Client: My target is a DUF6916 domain-containing protein from an unclassified Sphingomonas, with this sequence: MIDTLTADSFEPHLNTPFAINVEGQEEVLTLVEIERYKASGDNRAPFALTFHGSLTDAMYESQMLPLDHGDMGRLDIFVSPFGRNADGTYRYHAVFN

The starting design is a 63-residue minibinder: LRIFRSKKQSKEAVLKMYKRTIAAIKKYYKQNPELSEDAIKEEIKGLKNALVEAGLLKKEDVQ

Structure prediction before any mutation:
């Protein structure tokens, strides 16, 4: 499933929530940006997703997160923090090959 | 689920979390070899930037 996803798969879901699918956790990551990269050699074009979290007093460490999306279903995505917004929420990257 | 609470953390706790997170990034990218060494560098740079912007680390602390 994840191996067949492309930047186009995510494009319709910009600005929608991806809920963290862990018991007792209610946070969502909002998809805010998709960056497309040029393929190297015969590889498919890579892309990166940017998510904004909602917590201001905590940061998710780089890890594989189980996410639920209303249209895309369950996705396991490796995310890494790469910034903090002015309102104190964090920005996360997910890179796909 | 690994969440790092940003209030009242010692510099030692931040550096310990930083080192374990770098190890997690490297492990993930070794299991996905089509991702380049440049991607690993960019992920680590991003982590440093997040910690600096959060006031948890200074740039000179992570040379």
């Amino acid at each position: 499933m994840i191996d067949t996803l492309t930047a186009d798969s995510f494009e319709p879901h910009l600005n929608t929530p991806f809920a963290i699918n862990v018991e007792g956790q209610e946070e969502v990551l909002t998809l805010v940006e998709i960056e497309r990269y040029k393929a190297s050699g015969d590889n498919r074009a890579p892309f990166a997703l940017t998510f904004h979290g909602s917590l201001t007093d905590a940061m998710y460490e780089s890890q594989m997160l189980p996410l639920d999306h209303g249209d895309m279903g369950r996705l396991d995505i490796f995310v890494s923090p790469f910034g903090r917004n002015a309102d104190g929420t964090y920005r996360y990257h997910a890179v796909f090959n | 689920l690994r969440i790092f609470r940003s209030k009242k953390q010692s510099k030692e706790a931040v550096l310990k979390m930083y080192k374990r997170t770098i190890a997690a990034i490297k492990k993930y990218y070794k299991q996905n070899p089509e991702l380049s060494e440049d991607a690993i560098k960019e992920e680590i740079k991003g982590l440093k930037n997040a910690l600096v912007e959060a006031g948890l680390l200074k740039k000179e602390d992570v040379q």

How does it sit on the target?

Consultant: All structures and outcomes here are computed predictions, not measurements. The binder's short opening strand and flanking loops run along target D57 to Q63, making backbone hydrogen bonds. Its first helix covers target M59, E61, S62, M64 and F78, while its second follows target S80 to R84 and reaches Y90 and R91. This design is our first baseline, the best so far, against which a variant is compared.

Client: What is the expected effect of I3L on binding?

Consultant: Essentially none is expected, so I3 stays. In the binder's strand, isoleucine rests against target A58 and Y60. Leucine also reaches target L55 and M59, but binder L1 loses its packing on target Q25 and Y60. The gains and losses may cancel.

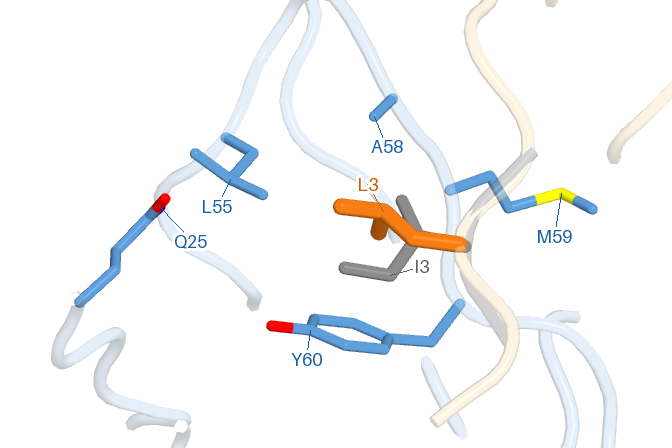
I3L near target Q25, A58, M59 and Y60, with the old side chain gray, the new one orange and target residues blue. Here and below, any dashes link polar atoms that lie close in one sampled model; a bond that most other predictions lack is treated as absent in the text.

Client: Which binds more tightly, the A50G variant or the baseline?

Consultant: The baseline is predicted to, by a wide margin. Binder A50, in the second helix, nestles against target P81, F82 and G83, and with glycine no reliable complex emerges. Losing the methyl group probably removes close packing and loosens the helix.

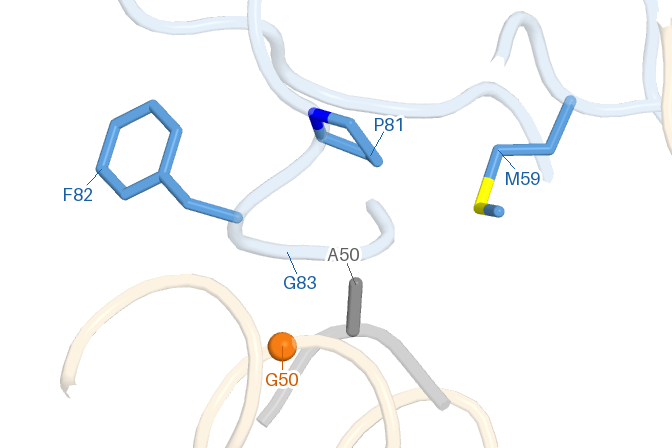
A50G beside target M59, P81, F82 and G83.

Client: Is the design a worse binder after E53Q?

Consultant: No, predicted binding is about the same, and E53 stays. At this second-helix position, glutamine keeps the hydrogen bond to the backbone of target R84 but gives up the salt bridge with target R91. That suggests the charge is dispensable.

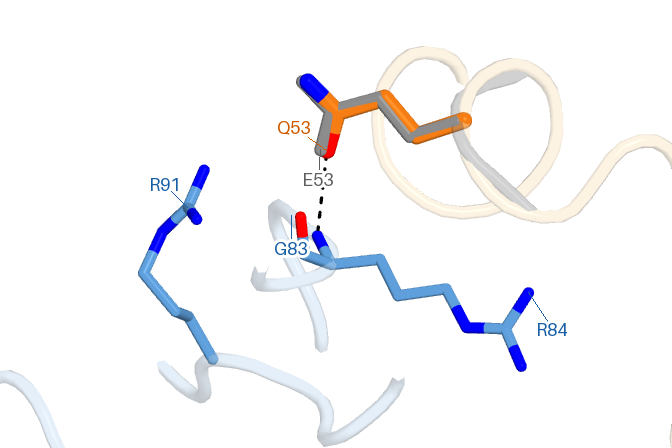
E53Q with target G83, R84 and R91.

Client: Does F4Y/R20E/N49D make the binder less effective?

Consultant: Yes, far less in the prediction, with no dependable placement. In the baseline, binder F4 pairs backbones with target M59, first-helix R20 forms a salt bridge with target E61, and second-helix N49 bonds to the backbone of target F82. R20E could turn attraction into repulsion, but its effect isn't isolated.

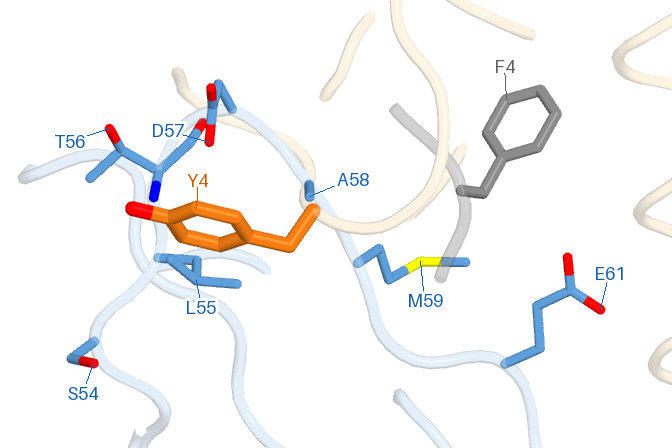
F4Y, laid onto the earlier design's pose, near target D57, A58, M59 and E61.

Client: Is the I3Y/M17Q/L56Y variant worse at binding than the baseline?

Consultant: Yes, it is modelled as much worse, and its position is uncertain. The replacements enlarge binder I3 beside target A58 and Y60, make first-helix M17 polar where it meets target M59 and E61, and enlarge loop residue L56, which only grazes target Y90. Crowding or lost hydrophobic contact could be responsible.

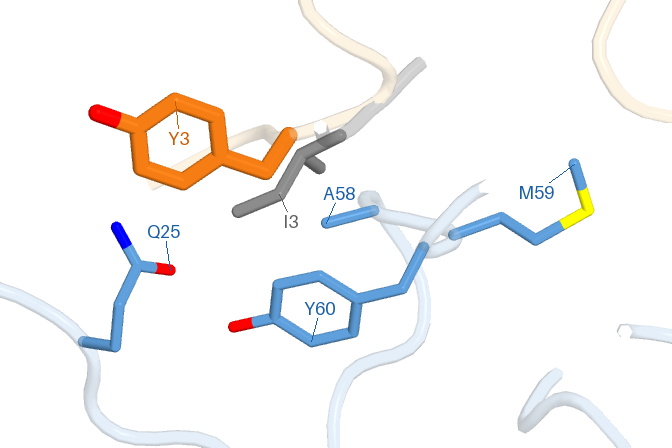
I3Y beside target Q25, A58, M59 and Y60.

Client: Briefly, what should R5N/T21Q/E42H do to binding?

Consultant: It is expected to enhance binding, and all three replacements enter the baseline. In the binder's first helix, T21 simply leans on target S62. The longer glutamine hydrogen-bonds to that residue's side chain and backbone, and also reaches target E61 and P81. In the second helix, H42 meets target F82, where glutamate had no lasting contact. These gains apparently outweigh losses such as binder R5's salt bridge with target D57, though no single replacement can take the credit.

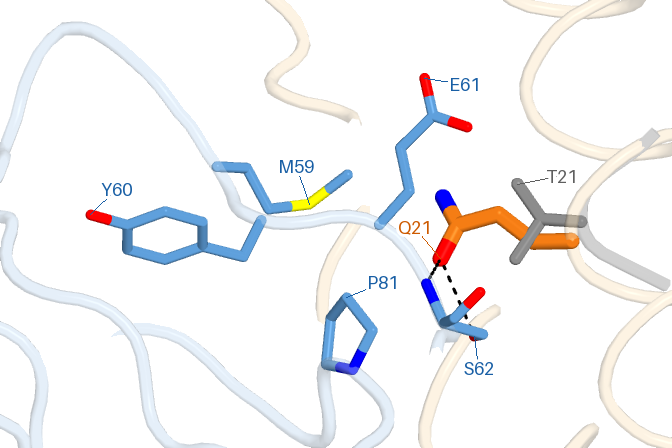
T21Q among target M59, Y60, E61, S62 and P81.

Client: Between R2G/K7H/Y29L and this new baseline, which binds more tightly?

Consultant: The prediction strongly favors the baseline and cannot place the variant with confidence. Binder loop residues R2 and K7 normally lie against target E61 and D57, respectively. First-helix Y29 covers target F78 and V95 and hydrogen-bonds to the latter's backbone, which a leucine side chain cannot do. Any of the three changes could contribute.

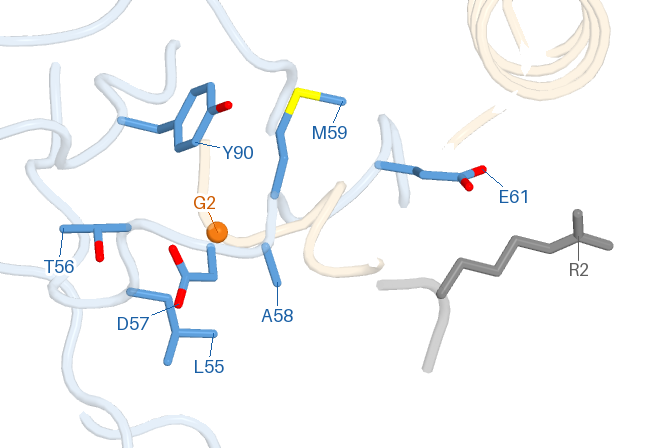
R2G, laid onto the earlier design's pose, with target D57, A58, M59 and E61.

Client: Is it a poorer binder after N5R/S6G/A50M?

Consultant: Yes, computed binding is far poorer. Restoring binder R5 recovers the salt bridge with target D57, but G6 in the adjoining loop loses serine's hydrogen bonds to that residue. Binder M50 extends to target M59 and Y90, while binder H42 leaves target F82. A looser loop and a crowded helix are both plausible causes.

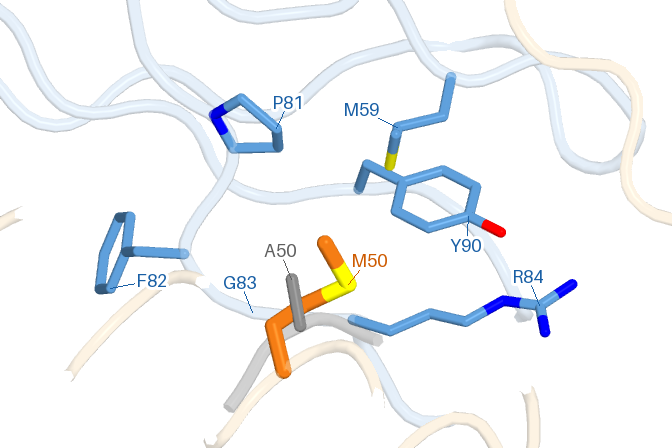
A50M with target M59, P81, F82, G83 and Y90.

Client: Does A50L by itself render the binder less effective?

Consultant: Yes, it is predicted to be less effective. Leucine keeps alanine's partners and adds target Y90, but binder L47 loses its backbone hydrogen bond and packing with target P81, and binder H42 loses target F82. Together with the glycine result, this suggests that alanine fills the space while letting the helix sit close.

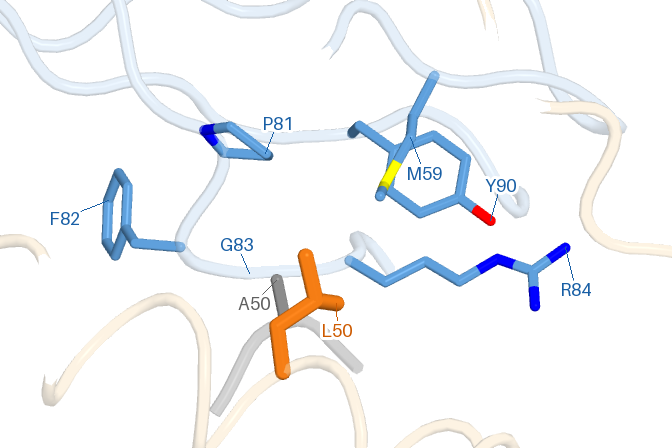
A50L against target P81, F82, G83 and Y90.

Client: Is the L47D variant worse than the baseline?

Consultant: Yes, its modelled binding is worse. This second-helix position keeps its backbone hydrogen bond with target P81 but stops packing against the proline. Aspartate adds a hydrogen bond to target S62, probably too little to repay the lost hydrophobic contact and the cost of partly burying a charge.

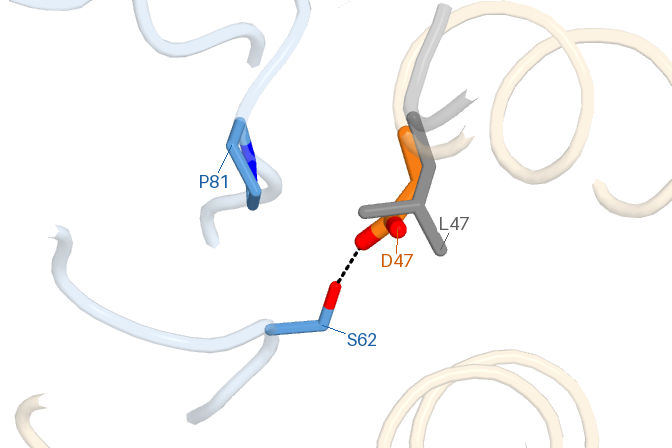
L47D beside target S62 and P81.

Client: What effect should I expect from S6K?

Consultant: No appreciable change in binding is predicted, so S6 stays. Lysine preserves the loop's backbone pairing with target D57, though serine's additional hydrogen bond goes and a positive charge comes near target R84. The backbone pairing may be what matters most here.

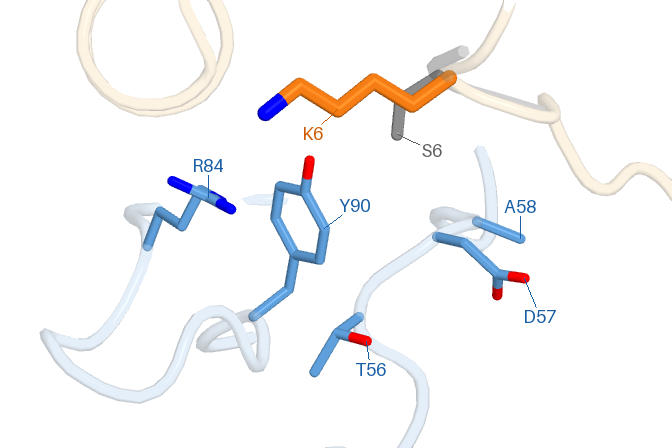
S6K near target D57, A58, R84 and Y90.

Client: Compare N49Q/A50L/E53F with the baseline: which holds the target more tightly?

Consultant: The baseline, by a large predicted margin. In the binder's second helix, Q49 and F53 have no stable partners, so the hydrogen bonds to the backbones of target F82 and R84 vanish. Binder L50 spreads onto target R84 and Y90. A50L alone does less harm, which suggests the other two replacements together add to the damage.

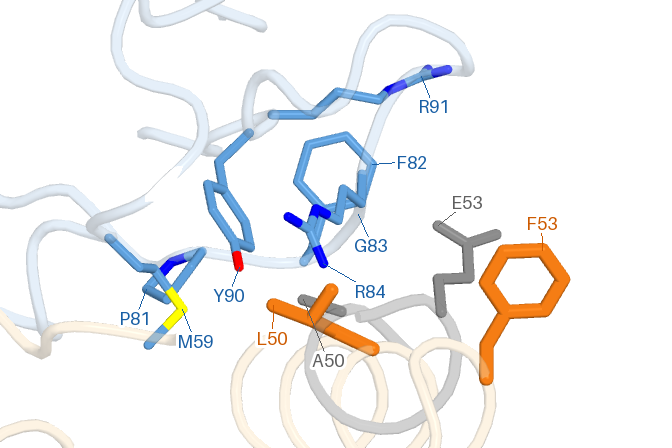
A50L and E53F with target P81, F82, G83, R84, Y90 and R91.

Client: Does the design bind worse after E34M/L35A/A54L?

Consultant: Yes, it is computed to bind far worse. In the loop between the binder's helices, M34 gains a contact with target N43, but A35 loses leucine's packing on target P46 and N97. In the second helix, L54 touches target R84 as well as alanine's partner, target Y90. Lost loop packing or added bulk might explain it.

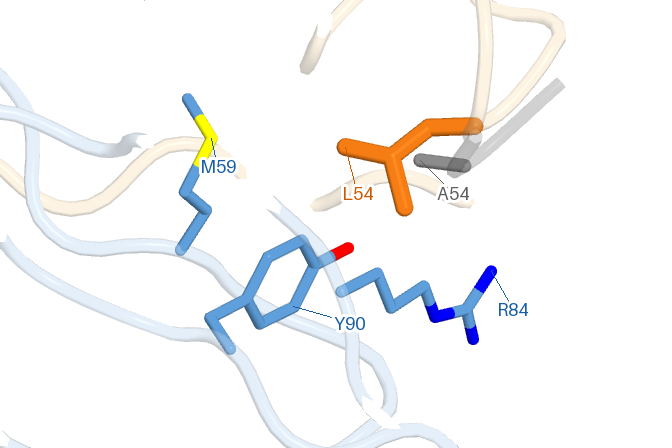
A54L beside target M59, R84 and Y90.

Client: Does A54E make it less effective at binding?

Consultant: Yes, much less, according to the prediction. Glutamate loses alanine's contact with target Y90 and finds no steady substitute. The binder's first helix also loses some packing on target E61 and S62, so a larger, charged side chain here may disturb how the whole binder sits.

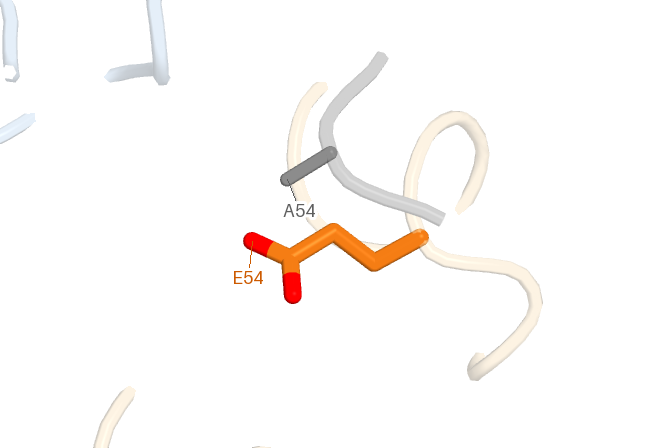
A54E, with the old binder laid onto the new pose and no target residue near enough to draw.

Client: Is the F4M/M17H/A54E variant weaker than the baseline?

Consultant: Yes, it is predicted to be far weaker, with no trustworthy bound arrangement. Binder F4 and M17 both adjoin target M59 in the baseline, and binder A54 meets target Y90. Since A54E is very damaging alone, this says little about the other two replacements.

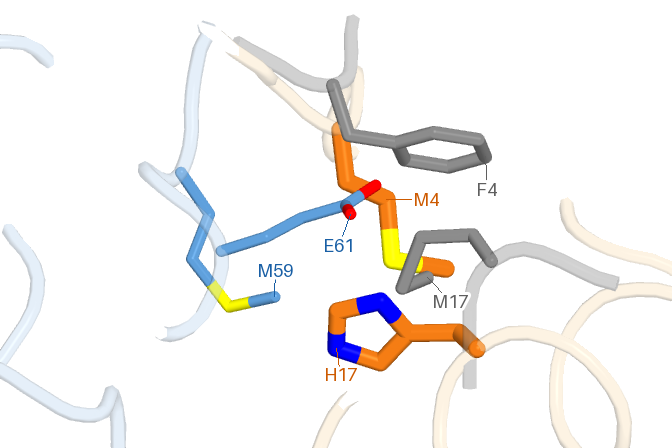
F4M and M17H near target M59 and E61.

Client: What is the expected effect of R2A?

Consultant: It is expected to diminish binding sharply. In the binder's opening loop, R2 lies along target E61 and makes backbone hydrogen bonds with target E61 and Q63. With alanine, no convincing complex forms. Alanine has the same backbone groups, so the long, positive side chain may help hold them in position.

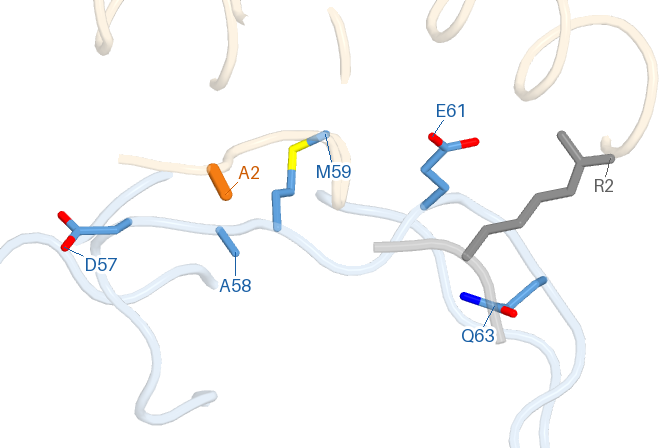
R2A, laid onto the earlier design's pose, near target M59, E61 and Q63.

Client: Which is the tighter binder, the A54S variant or the baseline?

Consultant: Neither; they look equivalent in the prediction, and A54 stays. Serine sits against target Y90 just as alanine does. Given the glutamate result, this spot seems to accept some polarity if the side chain remains small.

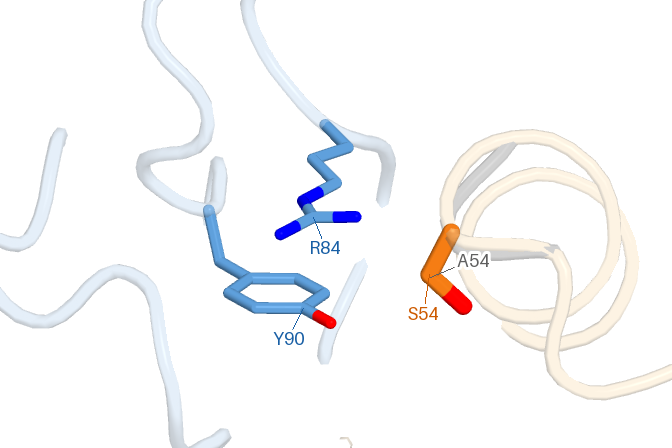
A54S beside target R84 and Y90.

Client: Is it a worse binder after S6T/Y28F/A39L?

Consultant: No, it is predicted to bind better, and this variant becomes the baseline. Binder T6 keeps serine's hydrogen bonds with target D57 and, with its extra methyl group, adds packing on target D57 and A58. First-helix F28 covers target M64 and F78 as tyrosine did. Second-helix L39 reaches target V95, whereas alanine had no regular partner. Added packing is a likely reason, but the contributions can't be separated.

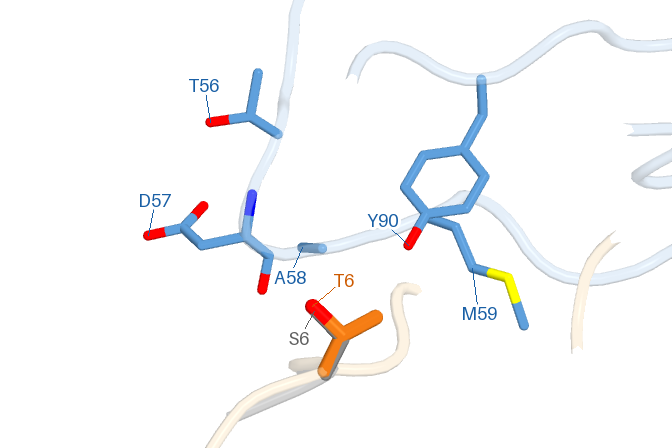
S6T among target T56, D57, A58, M59 and Y90.

Client: Does M17F leave the binder less effective?

Consultant: No, it is modelled as more effective, and the replacement is kept. Phenylalanine in the first helix meets the same target residues as methionine, M59 and E61. Elsewhere, binder R2 gains a salt bridge with target E61 and binder T6 reaches target M59, while binder Q21 loses target P81, among other shifts. The rigid ring may fit more snugly, though the contacts alone don't settle why.

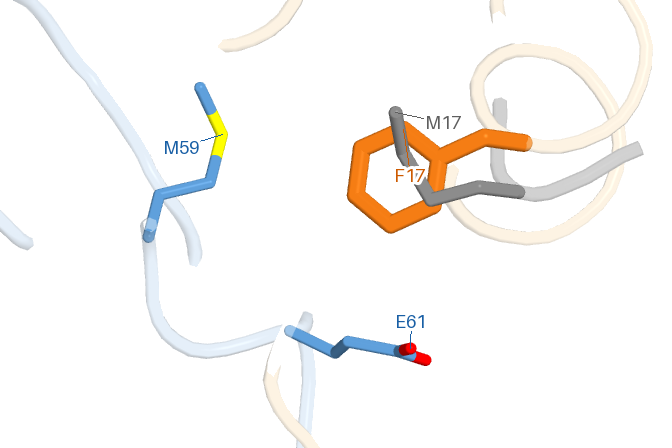
M17F against target M59 and E61.

Client: Which design is best overall?

Consultant: The one carrying R5N/S6T/M17F/T21Q/Y28F/A39L/E42H. It is predicted to bind far better than the start, with a confidently modelled interface. Its sequence is: LRIFNTKKQSKEAVLKFYKRQIAAIKKFYKQNPELSEDLIKHEIKGLKNALVEAGLLKKEDVQ

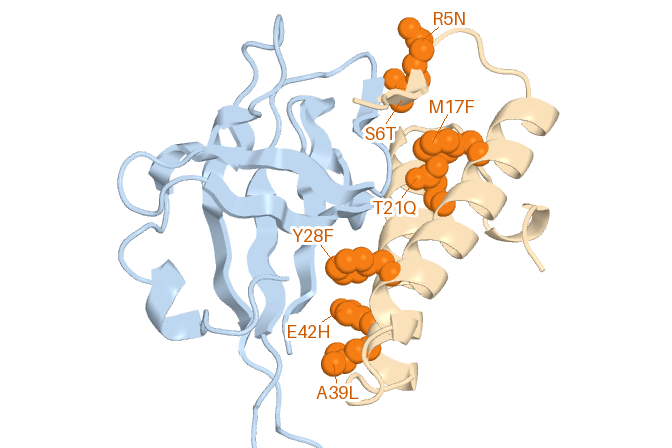
The whole final complex, with the target pale blue, the binder pale orange and side chains that differ from the start as orange spheres.

Client: So what does this target want from a binder?

Consultant: The predictions favor backbone pairing along target D57 to E61, supported by arginine at binder position 2. Threonine at binder position 6 preserves that pairing and adds packing. In the binder's first helix, they favor phenylalanine at 17 over target M59 and E61, with R20 retained beside that glutamate, glutamine at 21 bonding to target S62, and aromatic rings at 28 and 29 over target M64, F78 and V95. In its second helix, L39 ends up against target Y37 and P46, and H42 against target F82. Support for binder T6, Q21, F28, L39 and H42 comes only from combined replacements, and R20 and Y29 are never varied alone.

Along target P81 to R84 and Y90, the predictions favor a closely seated helix: hydrophobic leucine at binder position 47, alanine at 50, a hydrogen-bonding glutamate or glutamine at 53, and a small alanine or serine at 54. They disfavor trimming binder R2, putting an acidic side chain at 47 or 54, and making position 50 either smaller or bulkier than alanine.